# Shaping a minibinder against ribosomal protein bL9c

Target, large ribosomal subunit protein bL9c from Ceramiales: MVKKKIEVILKKDCANIGNKNKLIKVNRGYAFNYLIPNEIAEIATKNKIKHLNMFQIIQENKLQDNQIKAEQLENNLKKIKKITVFKKVGDENYIFGNINEKDIIERILKFTGIKLNKKQIKIPSIKQIGSFQIEINLFDNKFCQLKLNIIPINI

Starting binder, 76 residues: GEKEELKKLLKKLAKQKFNDIEDQEEIVEYFIKVISNKKEVTPKRRKRIKEIAKILFDYSDSQAERFVNYFVLLKQ

Predicted structure:
């Protein structure tokens, strides 16, 4: 006797079965005796399948949009290659004050038209003039390296 | 004059090293301002100009020394 399978939608993440909102085909007995009574899954009605497909399309488009934005930002940052910040310096080429993310955000905004968040920028400790590497967090845990030149304004 | 020739050189160097036109103009104006001020080129100031050239133009030590020598001659 061939056991009938039905479609169910997972209501929560389940190890070895799938993630929340995944549409799966399971044996009818497994669905009705275990998954549904324990609120692990629900019967996949035609309307629920339509809503799930719409939700998945929206999420895929959102992810694609974020990837496009990250690529555009990366391409623009690669075109910059390096940025220069002018600071007042004292003896032994030590700068007065600190380099902060605001200086870098303003330069990137001017070149790219994109205003970065302060949290997207990692600056090493900079106390003298020189050339340094900074790290820009793109989107989705991608990073881009950017060269930062610190030049004295008073020479 | 000699200052115009330096300006042309600086524009060429900036174009080679920087992609943004505003950055290029900023670098040129920076060096022209330094040349135009009346401050004497002390050994400390000379060393600083040499280091700036190394940073901005990716010069070797010898390239930066030649640049600074040319720069100092224009000040005199």
């Amino acid at each position: 006797m061939v056991k009938k399978k039905i479609e169910v939608i997972l209501k929560k993440d389940c190890a070895n079965i799938g993630n929340k909102n995944k549409l799966i085909k399971v044996n009818r007995g497994y669905a009705f005796n275990y998954l549904i009574p324990n609120e692990i899954a629900e019967i996949a009605t035609k309307n629920k399948i339509k809503h799930l497909n719409m939700f998945q399309i929206i999420q895929e488009n959102k992810l694609q949009d974020n990837q496009i934005k990250a690529e555009q930002l990366e391409n623009n940052l690669k075109k910059i290659k390096k940025i220069t910040v002018f600071k007042k310096v004292g003896d032994e080429n030590y700068i007065f004050g600190n380099i902060n993310e605001k200086d870098i955000i303003e330069r990137i905004l001017k070149f790219t038209g994109i205003k970065l968040n302060k949290k997207q920028i990692k600056i090493p400790s900079i106390k003298q003039i020189g050339s340094f590497q900074i790290e820009i967090n793109l989107f989705d845990n991608k990073f881009c390296q950017l060269k930062l030149n610190i030049i004295p304004i008073n020479i | 004059g000699e200052k115009e020739e330096l300006k042309k050189l600086l524009k060429k160097l900036a174009k080679q090293k920087f992609n943004d036109i505003e950055d290029q103009e900023e670098i040129v104006e920076y060096f022209i301002k330094v040349i135009s001020n009346k401050k004497e080129v002390t050994p400390k100031r000379r060393k600083r100009i040499k280091e700036i050239a190394k940073i901005l133009f990716d010069y070797s030590d010898s390239q930066a020394e030649r640049f600074v020598n040319y720069f100092v001659l224009l000040k005199q």

The site centres on target strands that expose the nonpolar side chains of F86, I151 and P152, with I129 and I155 in adjoining loops. One flank is basic, with K79, K81, K82, R107 and K110 alongside the aromatic F111. Binder helices 2 and 3 cover the strands, and the loop before helix 2 meets the basic flank. Every residue named here with a number above 76 belongs to the target, and the rest belong to the binder.

All structures and binding changes come from a model's assessment of each variant's interface, and none is measured. Each trial mutates the incumbent, the best design so far, and is compared with it.

## The central patch and the neighbouring loops

Trial 1 makes Y30M in helix 2. The tyrosine lies against target F86, I151, P152 and I155 and hydrogen-bonds to the backbone of P152. Computed binding goes down sharply, and the model cannot place the binder with confidence. Methionine is nonpolar but has neither ring nor hydroxyl, so it probably fails to reproduce this combination of broad packing and a directional bond.

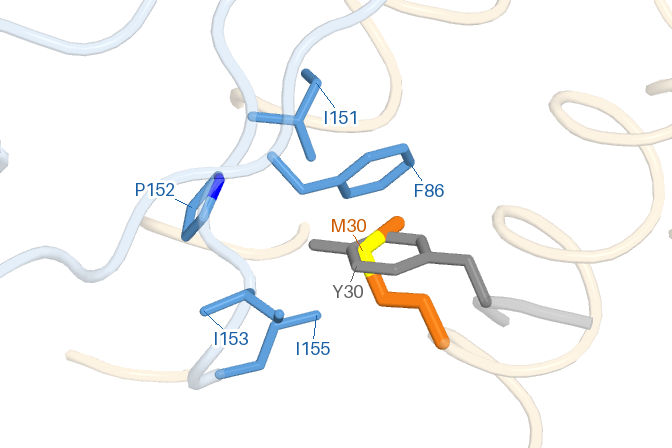
Y30M near target F86, I151, P152, I153 and I155, with the old side chain gray, the new one orange and target residues blue. Dashes in these pictures mark polar contacts in a single prediction; the text goes by what most predictions agree on, which may be fewer bonds.

Trial 2, Y30M/I49L, replaces the same tyrosine together with a helix 3 residue that only grazes target I155. Again computed binding drops steeply, and the binder's position is uncertain. Leucine at 49 evidently does not make up for the missing tyrosine.

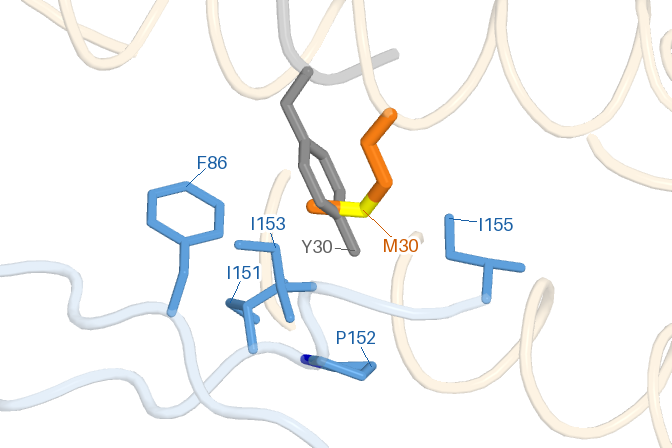
Y30M among target F86, I151, P152, I153 and I155.

Trial 3 is N19Q/K39A. Loop residue N19 touches target K79 and K81 and hydrogen-bonds to the K79 backbone, while K39 just reaches I155. Computed binding goes down. Q19 only brushes K79, A39 has no lasting contact, and a backbone bond to target K82 passes from L56 to K17. The longer amide may fit poorly at 19, although K39A could also contribute.

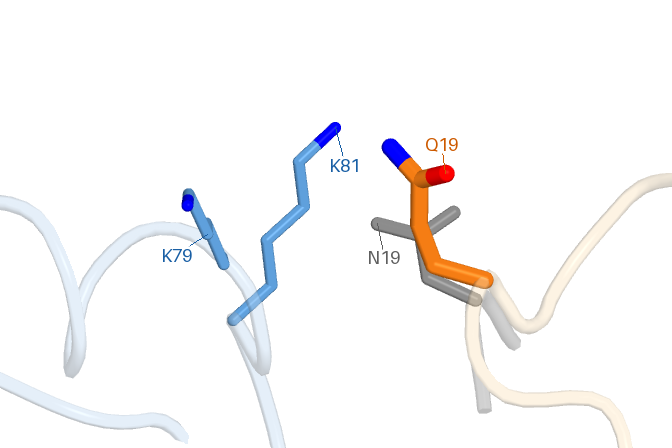
N19Q beside target K79 and K81.

Trial 4 makes I55V in helix 3, where isoleucine rests on target G130, N149 and I151. The result is lower computed binding, with no reliable placement from which to read contacts. Valine is one carbon smaller, and the starting interface may have little packing to spare.

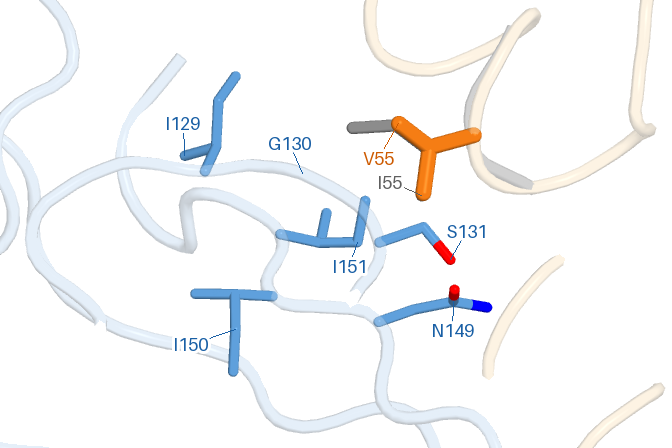
I55V facing target I129, G130, N149 and I151.

Trial 5, N19D/D58N, alters the asparagine bonded to the target's K79 backbone and the aspartate that forms salt bridges with K82 and K147. Computed binding falls, and the model settles on no clear arrangement. Neutral N58 cannot form salt bridges, and the D19 side chain cannot donate a hydrogen bond, so either change could be responsible.

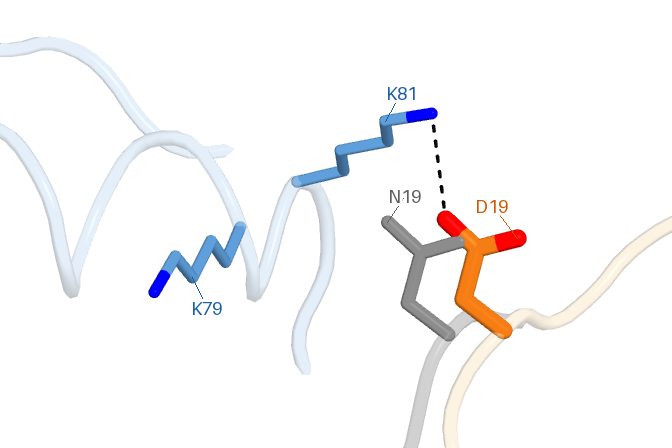
N19D next to target K79 and K81.

Trial 6 is I55E, at the contact with target G130, N149 and I151. This sends computed binding far down and leaves the complex poorly defined. A likely cause is the cost of stripping water from a carboxylate to press it against a largely nonpolar surface.

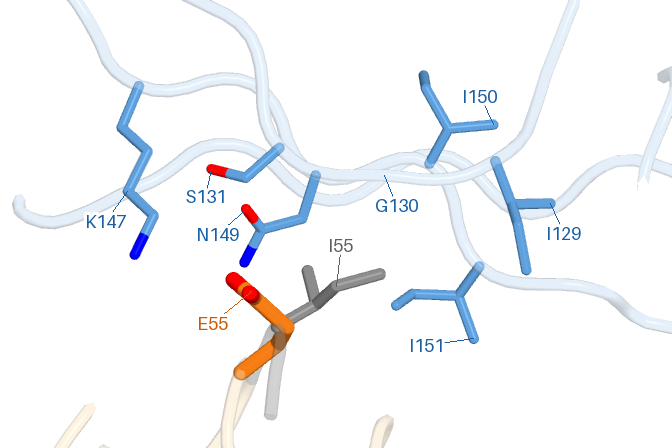
I55E with target I129, G130, K147, N149 and I151.

Trial 7, K17D/I55F, changes that isoleucine along with a helix 1 lysine that skims target K82. Computed binding goes down, with no trustworthy placement. The ring may be too bulky for the space at 55, but the charge reversal at 17 is not tested alone. The starting design remains the incumbent.

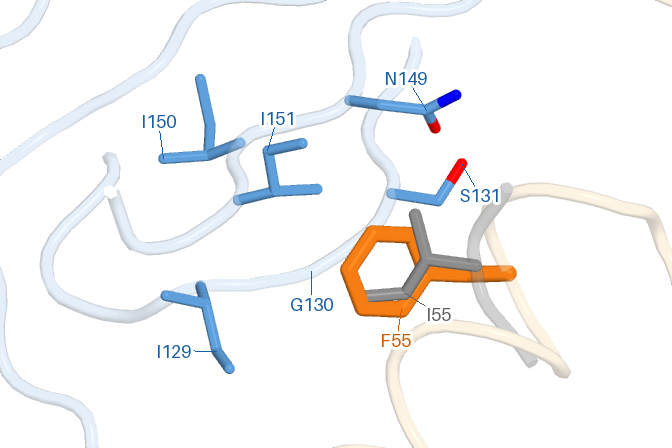
I55F against target I129, G130, N149 and I151.

## The F111 flank and helix 3

Trial 8 is D20F/I52T. Loop residue D20 touches target F111, and I52 in helix 3 contacts I151, P152 and I155. Computed binding goes up, and both mutations enter the incumbent. F20 spreads over K79, I80 and F111, while T52 keeps only I151. Elsewhere N19 gains a hydrogen bond to K81 and I49 settles against I155, but E22 loses its salt bridge to K110 and R48 releases N93 and P152. A nonpolar residue plausibly suits F111 better than a carboxylate does, though the two mutations cannot be credited separately.

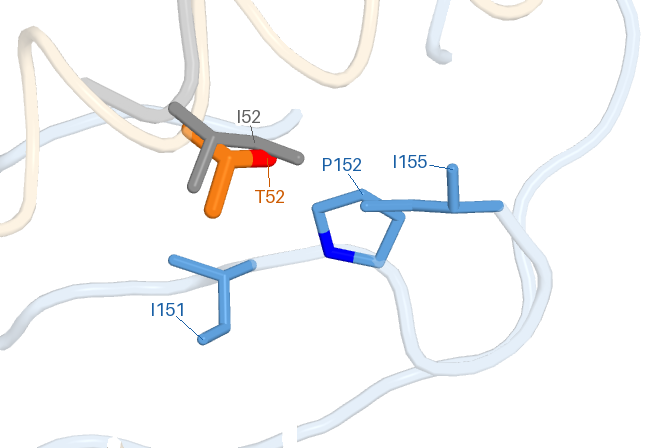
I52T near target I151, P152 and I155.

Trial 9, F20A, replaces the ring lying on target K79, I80 and F111. Computed binding hardly moves, and the incumbent keeps F20. Alanine touches only F111, and the bond from N19 to K81 disappears. The ring's extra contacts therefore seem dispensable, so the previous gain may owe more to removing aspartate or to T52.

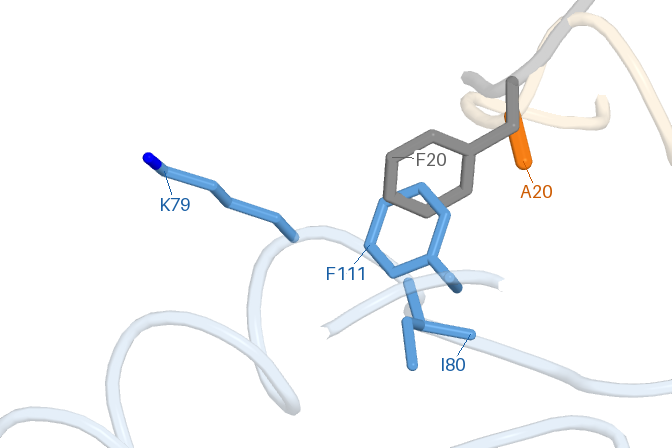
F20A beside target K79, I80 and F111.

Trial 10 is K44R/R48K in helix 3. K44 forms a salt bridge with target D91, while R48 touches V89 and hydrogen-bonds to the backbones of G90 and N154. The exchange lowers computed binding. R44 retains the bridge, whereas K48 rests on V89 and I155 without either backbone bond. Losing those bonds with none gained in return may explain the drop, though an effect of R44 is not excluded.

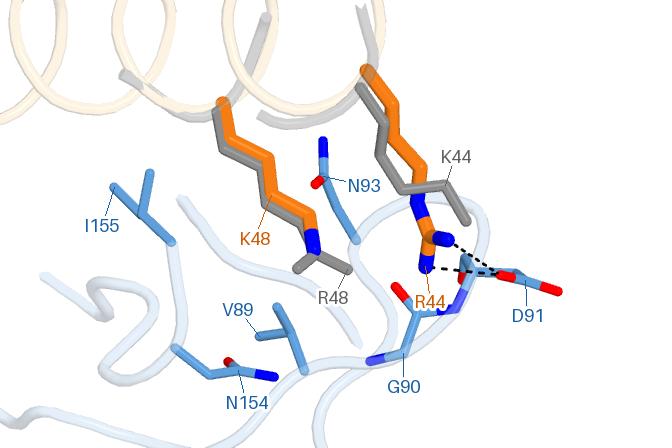
K44R/R48K with target V89, G90, D91, N93, N154 and I155.

Trial 11 makes I27F/I49A. I27 in helix 2 has no persistent target contact, and I49 leans on I155. There is a large fall in computed binding. F27 just reaches F86, A49 scarcely meets I155, and the salt bridge from D58 to K82 is lost, as are contacts made by N19 and E22. Such scattered effects suggest that changing side-chain volumes disturbs how the binder's helices sit together.

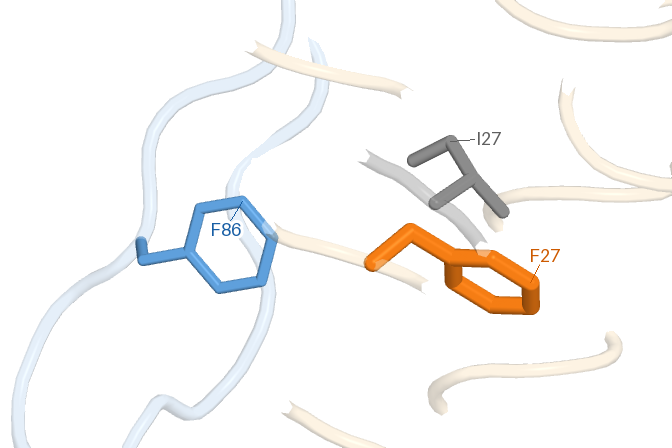
I27F near target F86.

Trial 12, I49F/D58R, changes the same neighbour of target I155 and the aspartate paired with K82 and K147. Computed binding declines. F49 still contacts I155, and R48 regains N93 and P152, but R58 loses both salt bridges and brings a positive charge close to K147. Repulsion in place of attraction is the likeliest reason, although D58R is not isolated.

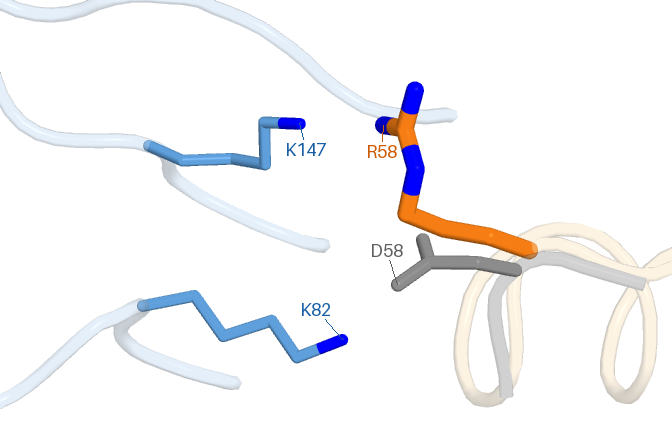
D58R beside target K82 and K147.

## Around the start of helix 2, and the G130 surface

Trial 13 is E22K/I49L, where E22 touches target K110 and I49 touches I155. Computed binding stays about level, so neither mutation is kept. K22 contacts F111 instead, L49 maintains the I155 contact, and N19 loses its bond to K81. E22 has already lost its salt bridge in this incumbent, which may be why reversing its charge costs so little.

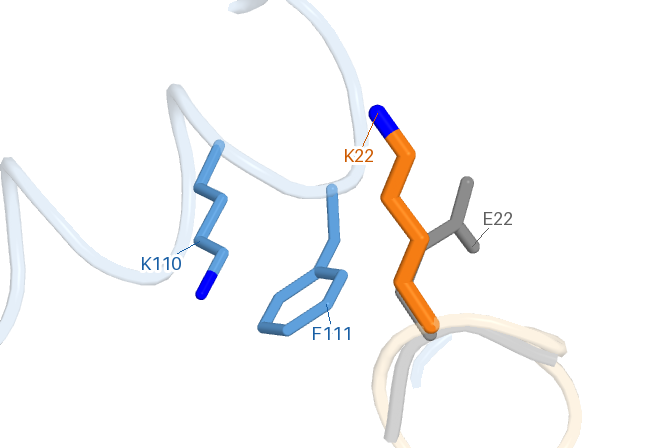
E22K near target K110 and F111.

Trial 14 makes E22R alone, at the same contact with target K110. Computed binding is essentially unchanged, and E22 stays. Arginine only grazes K110, and the N19 bond to K81 again goes. Neither that bond nor the charge at 22 appears to matter much.

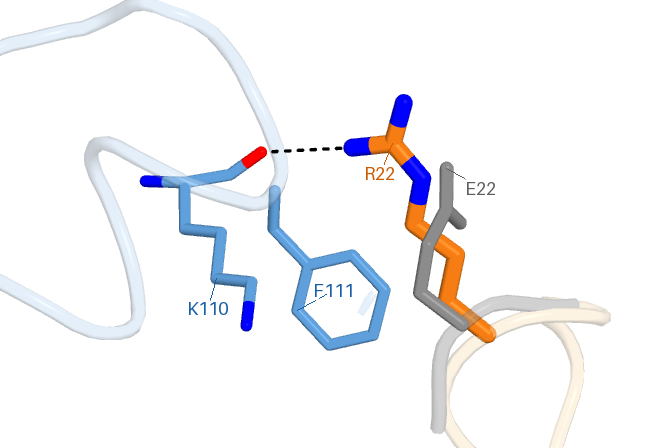
E22R near target K110 and F111.

Trial 15 is F20V/I55H. F20 covers target K79, I80 and F111, while I55 sits on I129, G130, N149 and I151. Computed binding goes down. V20 keeps only F111, and H55 retains G130 and hydrogen-bonds to S131 but gives up the other contacts. Since even alanine is tolerated at 20, histidine is the likelier cause, its polar bond apparently a poor trade for nonpolar packing.

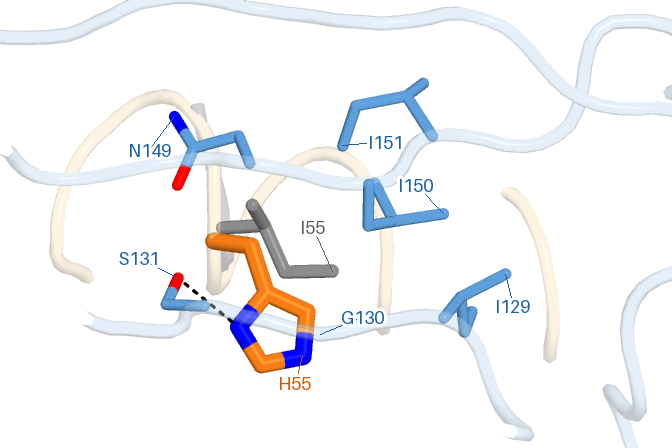
I55H with target I129, G130, S131, N149 and I151.

Trial 16, F20I, puts a branched side chain in place of the ring on target K79, I80 and F111. No real change in computed binding follows, and F20 is retained. Isoleucine reaches I80 and F111, while N19 lets go of K81. Position 20 seems to accept nonpolar residues of quite different sizes.

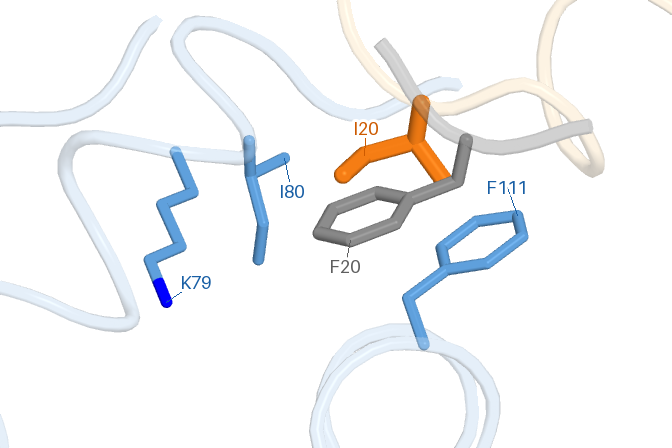
F20I beside target K79, I80 and F111.

Trial 17 makes D23Q in helix 2, where aspartate forms a salt bridge with target R107 and touches F111. Computed binding rises, and Q23 joins the incumbent. Glutamine keeps the F111 contact and hydrogen-bonds to the K82 backbone. E26 gains a salt bridge to K110, R48 bonds to N93, and K17 takes over from L56 in bonding to K82, while N19 releases K81 and E22 leaves K110. Glutamine is longer and can donate hydrogen bonds, which probably lets it engage backbone that aspartate cannot.

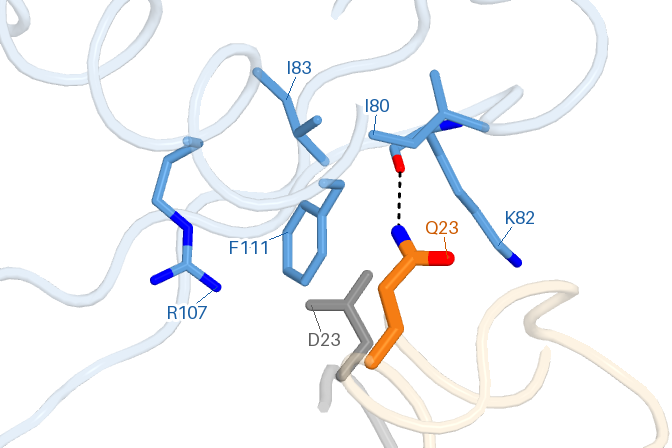
D23Q among target I80, K82, I83, R107 and F111.

## From I151 to I155

Trial 18 applies I55V to this incumbent, in which isoleucine contacts target I129, G130, N149 and I151. Computed binding holds roughly steady, and I55 stays. Valine keeps all of these but I129, and R48 loses its bond to N93. The same mutation is costly in trial 4, so an interface better anchored elsewhere may be able to absorb a small loss of packing.

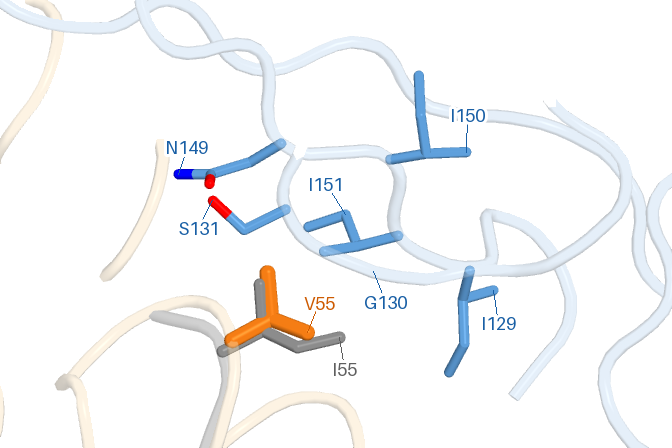
I55V facing target I129, G130, N149 and I151.

Trial 19 is V34I/R48E. V34 in helix 2 touches target I155, while R48 contacts V89 and hydrogen-bonds to N93 and the G90 backbone. Computed binding goes up, and both mutations are kept. I34 stays on I155, and E48 lies against P152. Binder loop residues N37 and K39 gain hydrogen bonds to the backbones of I155 and N154 respectively, while K44 loses its bridge to D91 and I49 leaves I155. Unlike in trial 10, new bonds replace those of the arginine, which may explain the different outcome. Neither mutation can take the credit alone.

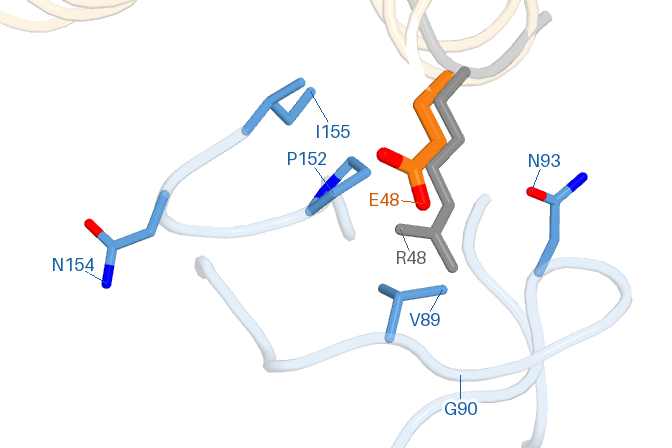
R48E with target V89, G90, N93, P152, N154 and I155.

## The whole interface

The best design carries D20F/D23Q/V34I/R48E/I52T. Its computed binding is far above that of the starting design, and its interface is predicted with confidence.

Final binder: GEKEELKKLLKKLAKQKFNFIEQQEEIVEYFIKIISNKKEVTPKRRKEIKETAKILFDYSDSQAERFVNYFVLLKQ

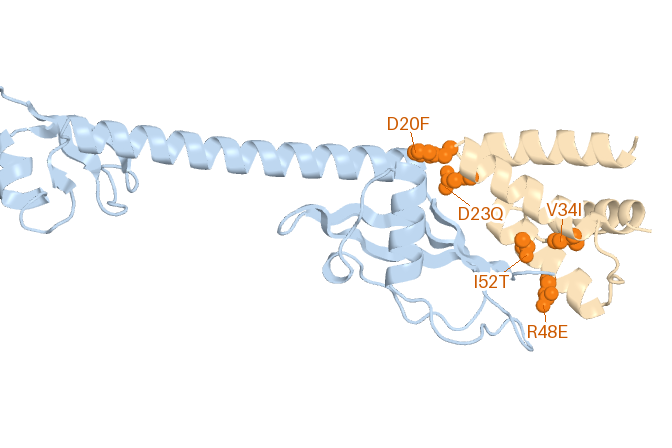
The final complex, with the target pale blue, the binder pale orange and side chains that differ from the start as orange spheres.

At the centre, the predictions favor tyrosine at binder position 30, covering target F86, I151 and P152 while bonding to the backbone. They also favor a branched aliphatic residue at 55 over G130, N149 and I151. Isoleucine is the safer choice there, since valine is tolerated only in an improved background.

On the basic flank, the preferred pattern is asparagine at 19 and glutamine at 23 for bonds to target backbone, with a nonpolar residue of flexible size at 20. Aspartate at 58 pairs with target K147, and the charge at 22 matters little. E26 pairs with R107 and K110, although no trial tests it. Toward target P152 and I155, the predictions favor I34 and E48 together, with the binder's loop bonding to target backbone. T52 is supported only as part of a double mutation.

The predictions argue against methionine at 30 and glutamate at 55. With less certainty, because these changes come in pairs, they also disfavor rings at 55, loss of the negative charge at 58, replacement of N19, and a bulkier residue at 27 combined with a smaller one at 49.